Researcher: The target is fumarate hydratase from Enterobacterales, and the site is a mostly helical surface with adjoining loops. The design is an 85-residue minibinder.

Target sequence: MDTDDQRREQVDQEVGCAVRRLIEENKAIDRDHLVAMLQLIQRDEAGTPREAALAAAAQLVALGK

Starting binder: SSSSYYILDGKKYKSPREIFEAKKKEAEKRGGPLSDNALLGRAVSALFQGDIELFFELAEFIMENYPDLRDIVKKALEKVEEQLQ

Co-folded model of the target and the binder:
Amino acid sequence: MDTDDQRREQVDQEVGCAVRRLIEENKAIDRDHLVAMLQLIQRDEAGTPREAALAAAAQLVALGK
Amino acid sequence: SSSSYYILDGKKYKSPREIFEAKKKEAEKRGGPLSDNALLGRAVSALFQGDIELFFELAEFIMENYPDLRDIVKKALEKVEEQLQ
Repeated sequence: MDTDDQRREQVDQEVGCAVRRLIEENKAIDRDHLVAMLQLIQRDEAGTPREAALAAAAQLVALGK
Repeated sequence: SSSSYYILDGKKYKSPREIFEAKKKEAEKRGGPLSDNALLGRAVSALFQGDIELFFELAEFIMENYPDLRDIVKKALEKVEEQLQ
């Protein structure tokens, strides 16, 4: 079992969560909306174990092509 | 020209399907399937990283194997296809 694989799975889970929320809110799925949604959830999850994965997910989406 | 390999744990794979089959086997050893959100997140992440071939292959894999995600993936594809035009 690889710790990097577990962390990537957690990051992917947060991206998927944010995508679902964009769909629920009837928002476009684009880079800006996805980053903003991830950062919104991160703010709500401050101090929880999810915070690091949400921050990494936002960076992954923002730093992609 | 594109190089058709993907690296996971230092191993090379020919397609995203091979990666997800390997991760499925690992998850089954742990007593559970891959997370639905993780599959969806990996597909959408591939799109925003510019790997369009990976995105469509993952979306097809998800729609074939995870019926509960089919409607979500179809909605995501509609929104994304509007942007690709």

How do they meet?

Modeller: All structures and binding effects here are computed, with none measured. The binder's second helix supplies most of the interface: N37 hydrogen-bonds to target R20, L40 and V44 cover target V15, G16 and V19, and F48 nestles among target D30, R31, L34 and V61. The fourth helix adds contacts from target R20 through D30.

Researcher: We compare each mutant with the incumbent, the best design so far. What does S35K do?

Modeller: Predicted binding is essentially unchanged. Neither serine nor lysine keeps a contact with the target from this binder loop, and the starting design stays.

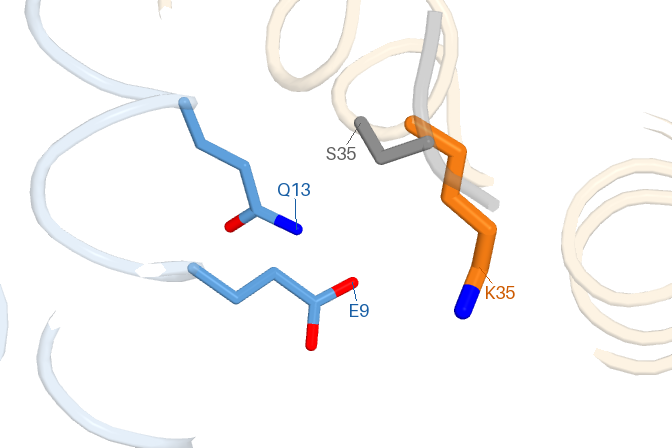
S35K near target E9 and Q13, with the old side chain gray, the new one orange and target residues blue. Here and below, any dashes link polar atoms that lie close in one sampled model; only those that persist from model to model count as bonds in the text.

Researcher: And R42I, in the second helix?

Modeller: It greatly improves predicted binding and becomes the incumbent. The arginine forms a salt bridge with target D12 but sits close to the positive target R8. Isoleucine still rests against D12, while binder D9 gains a salt bridge with target R8. Relieving the repulsion may be worth more than the lost charge pair.

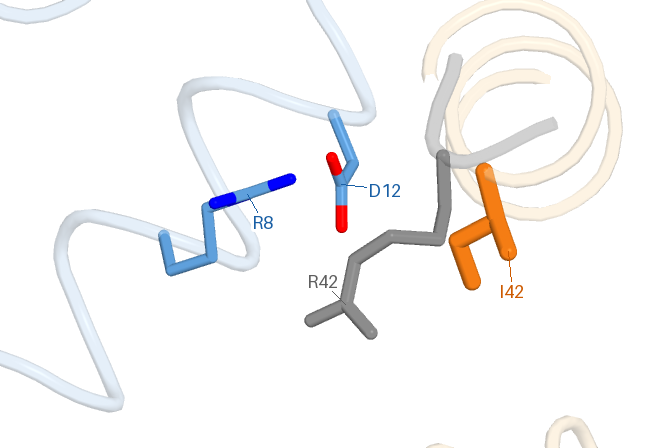
R42I beside target R8 and D12.

Researcher: What about L40Y, I42K and Q49V together?

Modeller: Predicted binding is sharply reduced. These second-helix changes yield no reliable bound arrangement, so the new contacts are unknown. Lysine might restore the repulsion, and tyrosine might fit poorly over target G16 and V19, but the effects cannot be separated.

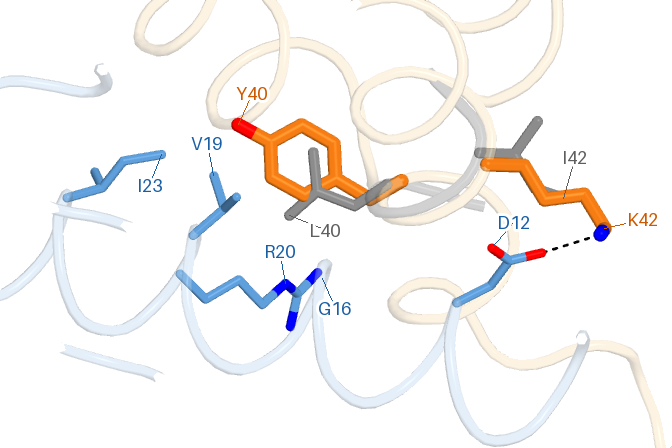
L40Y and I42K with target D12, G16, V19, R20 and I23.

Researcher: How do G41L, V44L and F48M fare on that helix?

Modeller: They greatly reduce predicted binding. Binder L41 presses against target D12 and V15, which glycine only grazes, but L44 loses target V15, and M48 loses target L34 and V61. Thinner hydrophobic packing is a plausible cause, though no single change is isolated.

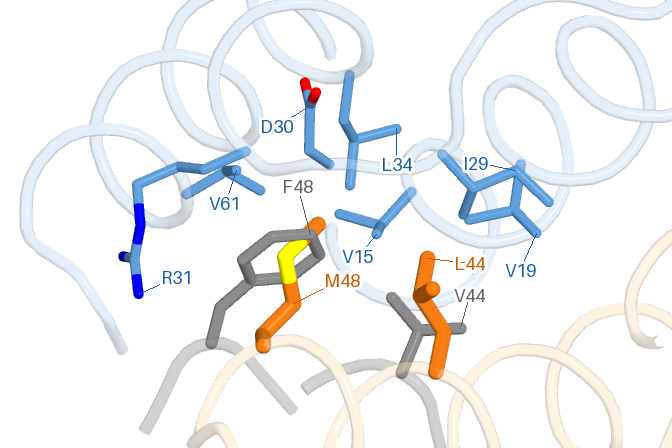
F48M and V44L among target V15, V19, R31, L34 and V61.

Researcher: What happens with N37Y?

Modeller: Predicted binding stays about level, so the incumbent remains. Like asparagine, tyrosine touches target Q13, G16 and C17 and hydrogen-bonds to target R20. There seems to be room for the ring, but little benefit from it.

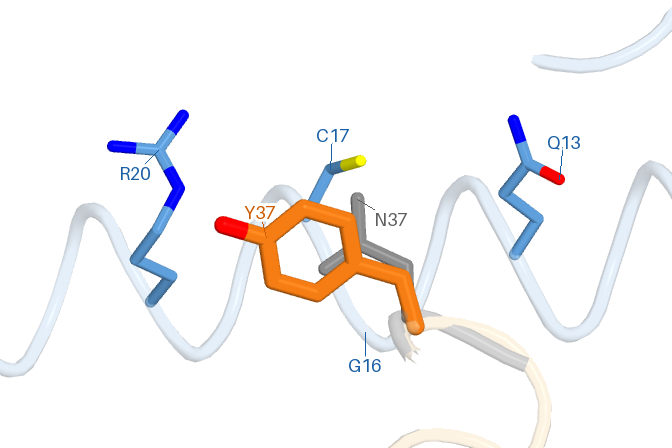
N37Y with target Q13, G16, C17 and R20.

Researcher: And L40Y alone?

Modeller: That is enough to reduce predicted binding greatly. Leucine lies against target G16 and V19, whereas tyrosine exchanges V19 for target R20, and binder N37 loses its hydrogen bond to that arginine. Glycine lets a neighbouring helix approach closely, so the larger ring probably fits badly here.

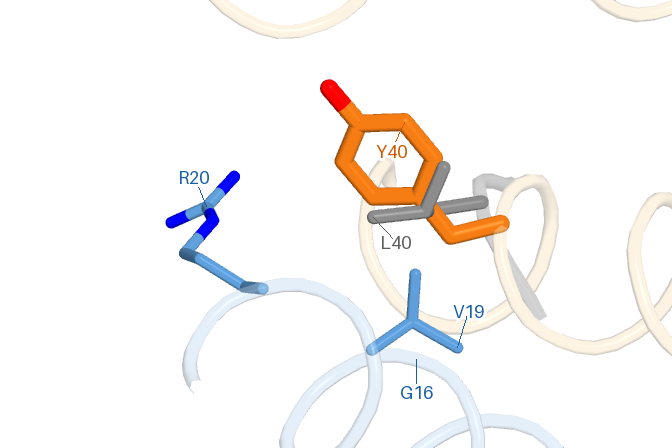
L40Y beside target G16, V19 and R20.

Researcher: What of D9E in a loop, with V44Y and L47E in the second helix?

Modeller: Predicted binding is much reduced. Binder E9 keeps the salt bridge with target R8 but approaches the negative target D12. Binder Y44 trades target V15 for I29, E47 gives up a faint touch on target I29, and L40 loses target G16 and V19. The tyrosine may wedge the helices apart, although the other changes could contribute.

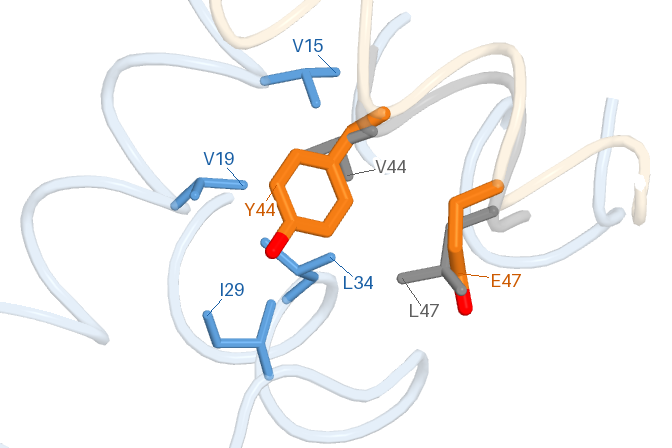
V44Y and L47E with target V15, V19, I29 and L34.

Researcher: How does the loop change P33V turn out?

Modeller: Predicted binding is improved, and this mutant takes over as incumbent. Both residues merely brush target E9, and some contacts elsewhere disappear, including binder R30's salt bridge to it. The contacts do not explain the gain.

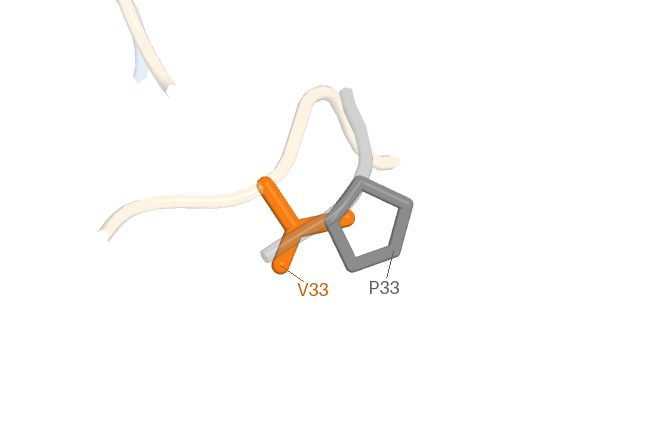
P33V, with the old binder laid onto the new pose and no target residue near enough to draw.

Researcher: What about D9N, Y13F and N37D?

Modeller: Together they improve predicted binding, and all are carried forward. Binder D37 turns the hydrogen bond with target R20 into a salt bridge, while N9 does the reverse at target R8. Binder position 13, on the second strand, has no lasting contact either way. Pairing an acid with R20 is an appealing explanation, but the credit belongs to the set.

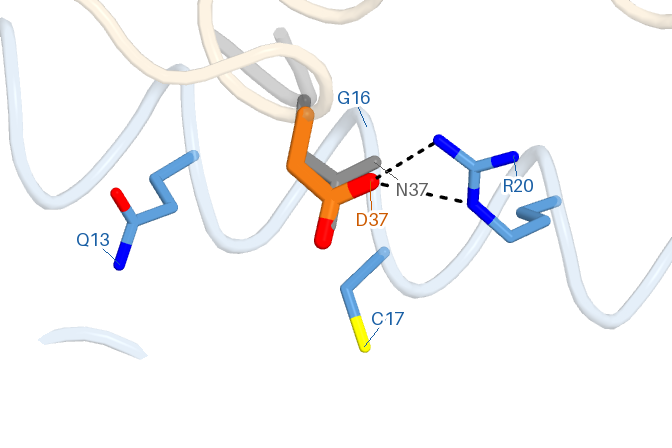
N37D with target Q13, G16, C17 and R20.

Researcher: And I72V, in the fourth helix?

Modeller: There is no appreciable change in predicted binding, and the incumbent keeps isoleucine. The shorter valine still reaches target R20 but loses target I23, suggesting that this particular contact is dispensable.

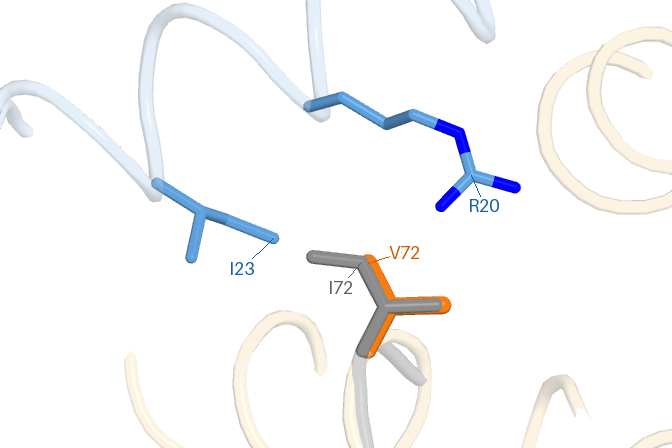
I72V beside target R20 and I23.

Researcher: Suppose I72V comes with K14S and V80I?

Modeller: Then predicted binding is reduced. Binder V72 only skims target R20 and I23, I80 makes fuller contact with target I29, and loop position 14 stays free of steady contacts. Binder S45 and Q49 also lose hydrogen bonds to target R8 and K65, respectively. Since I72V alone is tolerated, the added changes or the combination are probably responsible.

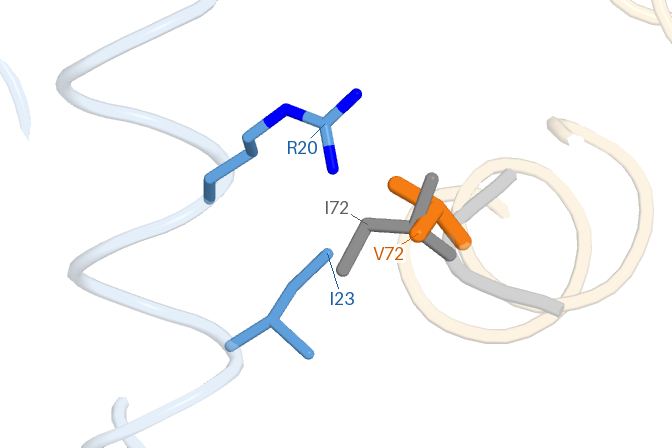
I72V in the combined mutant, with target R20 and I23.

Researcher: What do D36E, F48L and L69E give?

Modeller: They reduce predicted binding. Binder E69, on the fourth helix, gains a salt bridge with target R20, while E36 loses a glancing contact with it. Binder L48 keeps the backbone hydrogen bond to target R31 but no longer reaches target I29, L34 or V61. As with methionine, the ring's broad hydrophobic surface may be missed, though neither replacement appears alone.

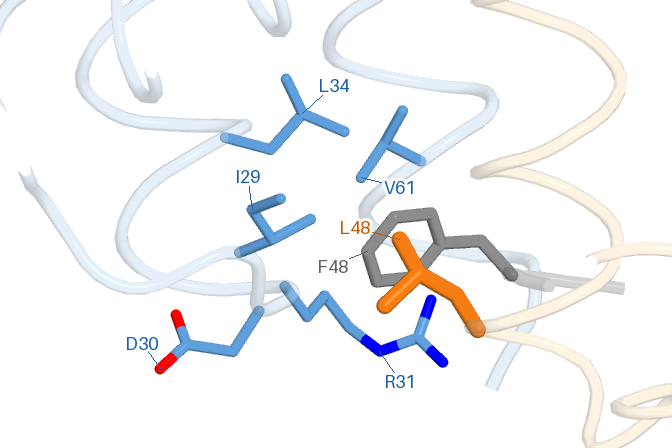
F48L among target I29, D30, R31, L34 and V61.

Researcher: How about N9D, I42M and Q83A?

Modeller: Predicted binding drops steeply. Binder D9 regains its salt bridge with target R8, but M42 scarcely reaches target D12. On the fourth helix, A83 lies against target D30 and lacks glutamine's hydrogen bond to the backbone of target I29. Either loss could matter.

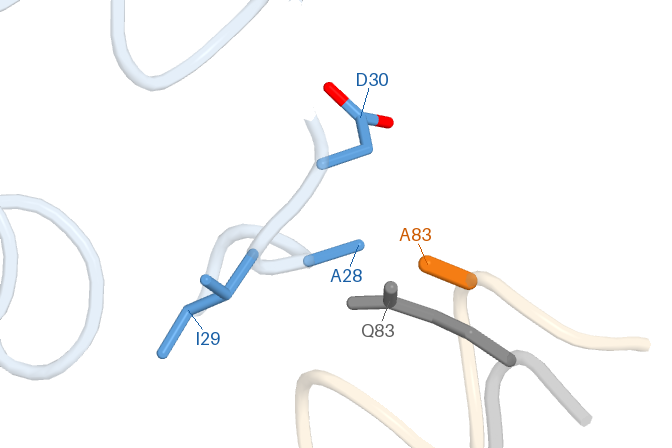
Q83A near target A28, I29 and D30.

Researcher: And L8Y, on the first strand?

Modeller: Predicted binding is reduced. Leucine has no steady contact, whereas tyrosine hydrogen-bonds to target R8 and D12. However, binder S45 loses its bond to target R8, and Q49 loses its bond to the backbone of target K65. The new bonds may come at the expense of more useful ones.

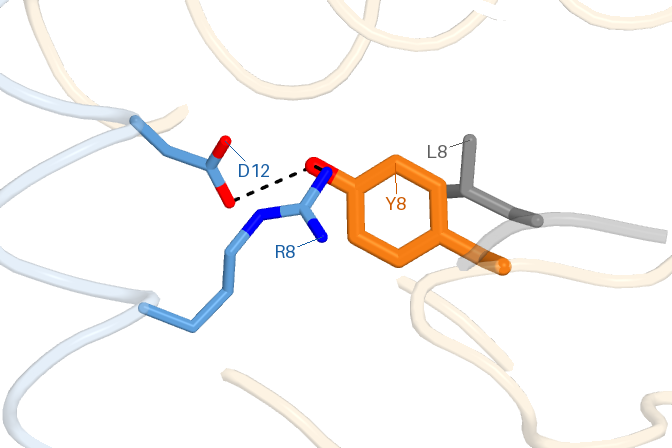
L8Y beside target R8 and D12.

Researcher: What comes of R30E, D37A and Q83A?

Modeller: A large reduction in predicted binding. On the binder's first helix, E30 loses arginine's contact with target Q6 and salt bridge with target E9. Binder A37 loses the bridge to target R20, and A83 again lacks the bond to target I29. Removing polar anchors across the site probably adds up, but their shares are unknown.

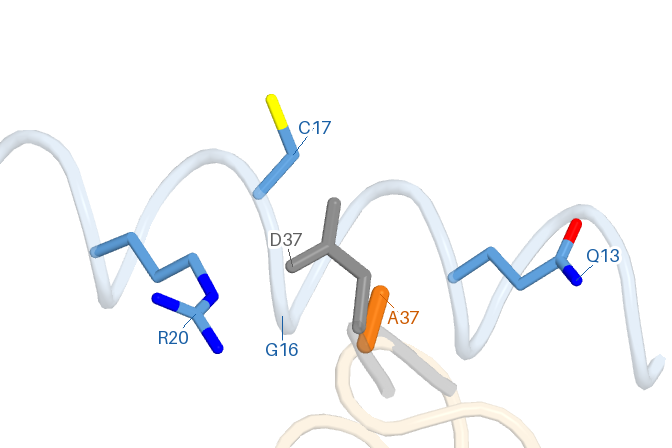
D37A with target Q13, G16, C17 and R20.

Researcher: What does Q49E do?

Modeller: It reduces predicted binding. Glutamine lies against target K65 and hydrogen-bonds to its backbone, while glutamate instead pairs with target R8. The neutral amide, which can donate a hydrogen bond, appears more useful here than the added salt bridge.

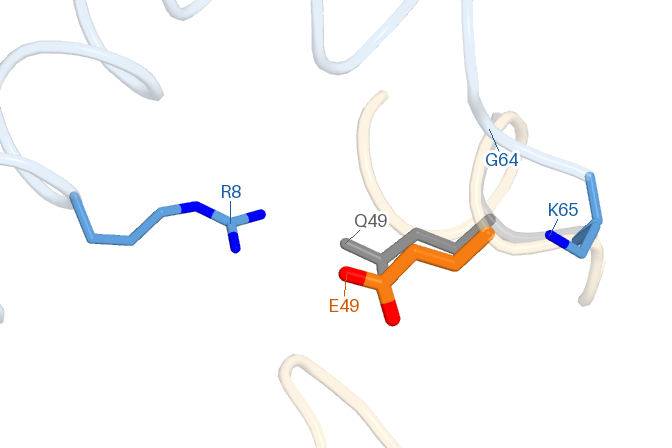
Q49E with target R8, G64 and K65.

Researcher: And Q83N?

Modeller: Predicted binding is reduced here too. Asparagine, one carbon shorter, bonds to target D30 in place of the backbone of target I29. Glutamine's reach probably matters, which also fits both mutants carrying Q83A.

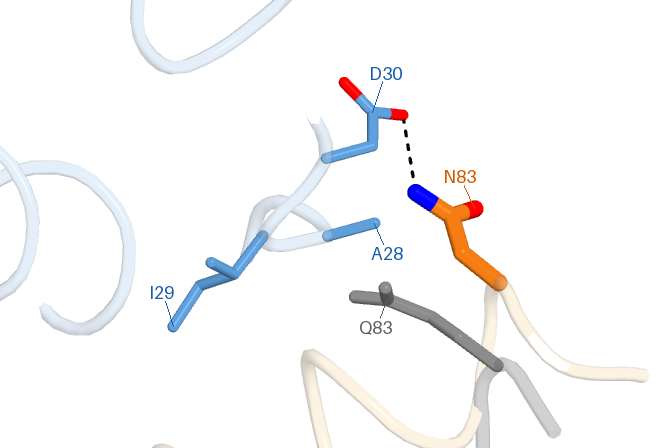
Q83N near target A28, I29 and D30.

Researcher: Which design is best overall?

Modeller: The one carrying D9N, Y13F, P33V, N37D and R42I, whose predicted binding is greatly improved over the start, with a confidently modelled interface.

Final binder: SSSSYYILNGKKFKSPREIFEAKKKEAEKRGGVLSDDALLGIAVSALFQGDIELFFELAEFIMENYPDLRDIVKKALEKVEEQLQ

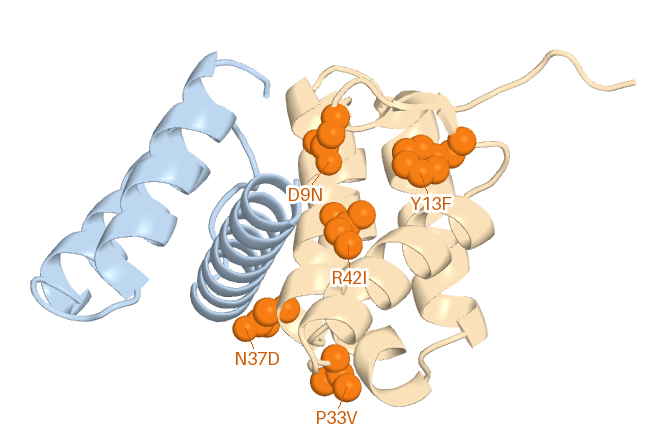
The final complex, with the target pale blue, the binder pale orange and side chains that differ from the start as orange spheres.

Researcher: So what does this target want from a binder?

Modeller: The predictions favor a helix with compact hydrophobic residues, L40 and V44, over target V15, G16 and V19, and an aromatic F48 reaching target I29, L34 and V61. Near target R8 and D12, they prefer isoleucine to arginine at binder position 42.

Around that core, they favor glutamines at binder positions 49 and 83, bonding to the backbone of target K65 and I29. Binder D37 and R30 complement target R20 and E9, although their support, like that for V44 and F48, comes from combined changes. Valine is preferred to proline at binder position 33, for no evident reason.

They argue against tyrosine at binder positions 8 and 40, and less directly against more bulk at 44 or losing the ring at 48. An extra hydrogen bond or salt bridge is no assurance of better predicted binding when it displaces an existing contact.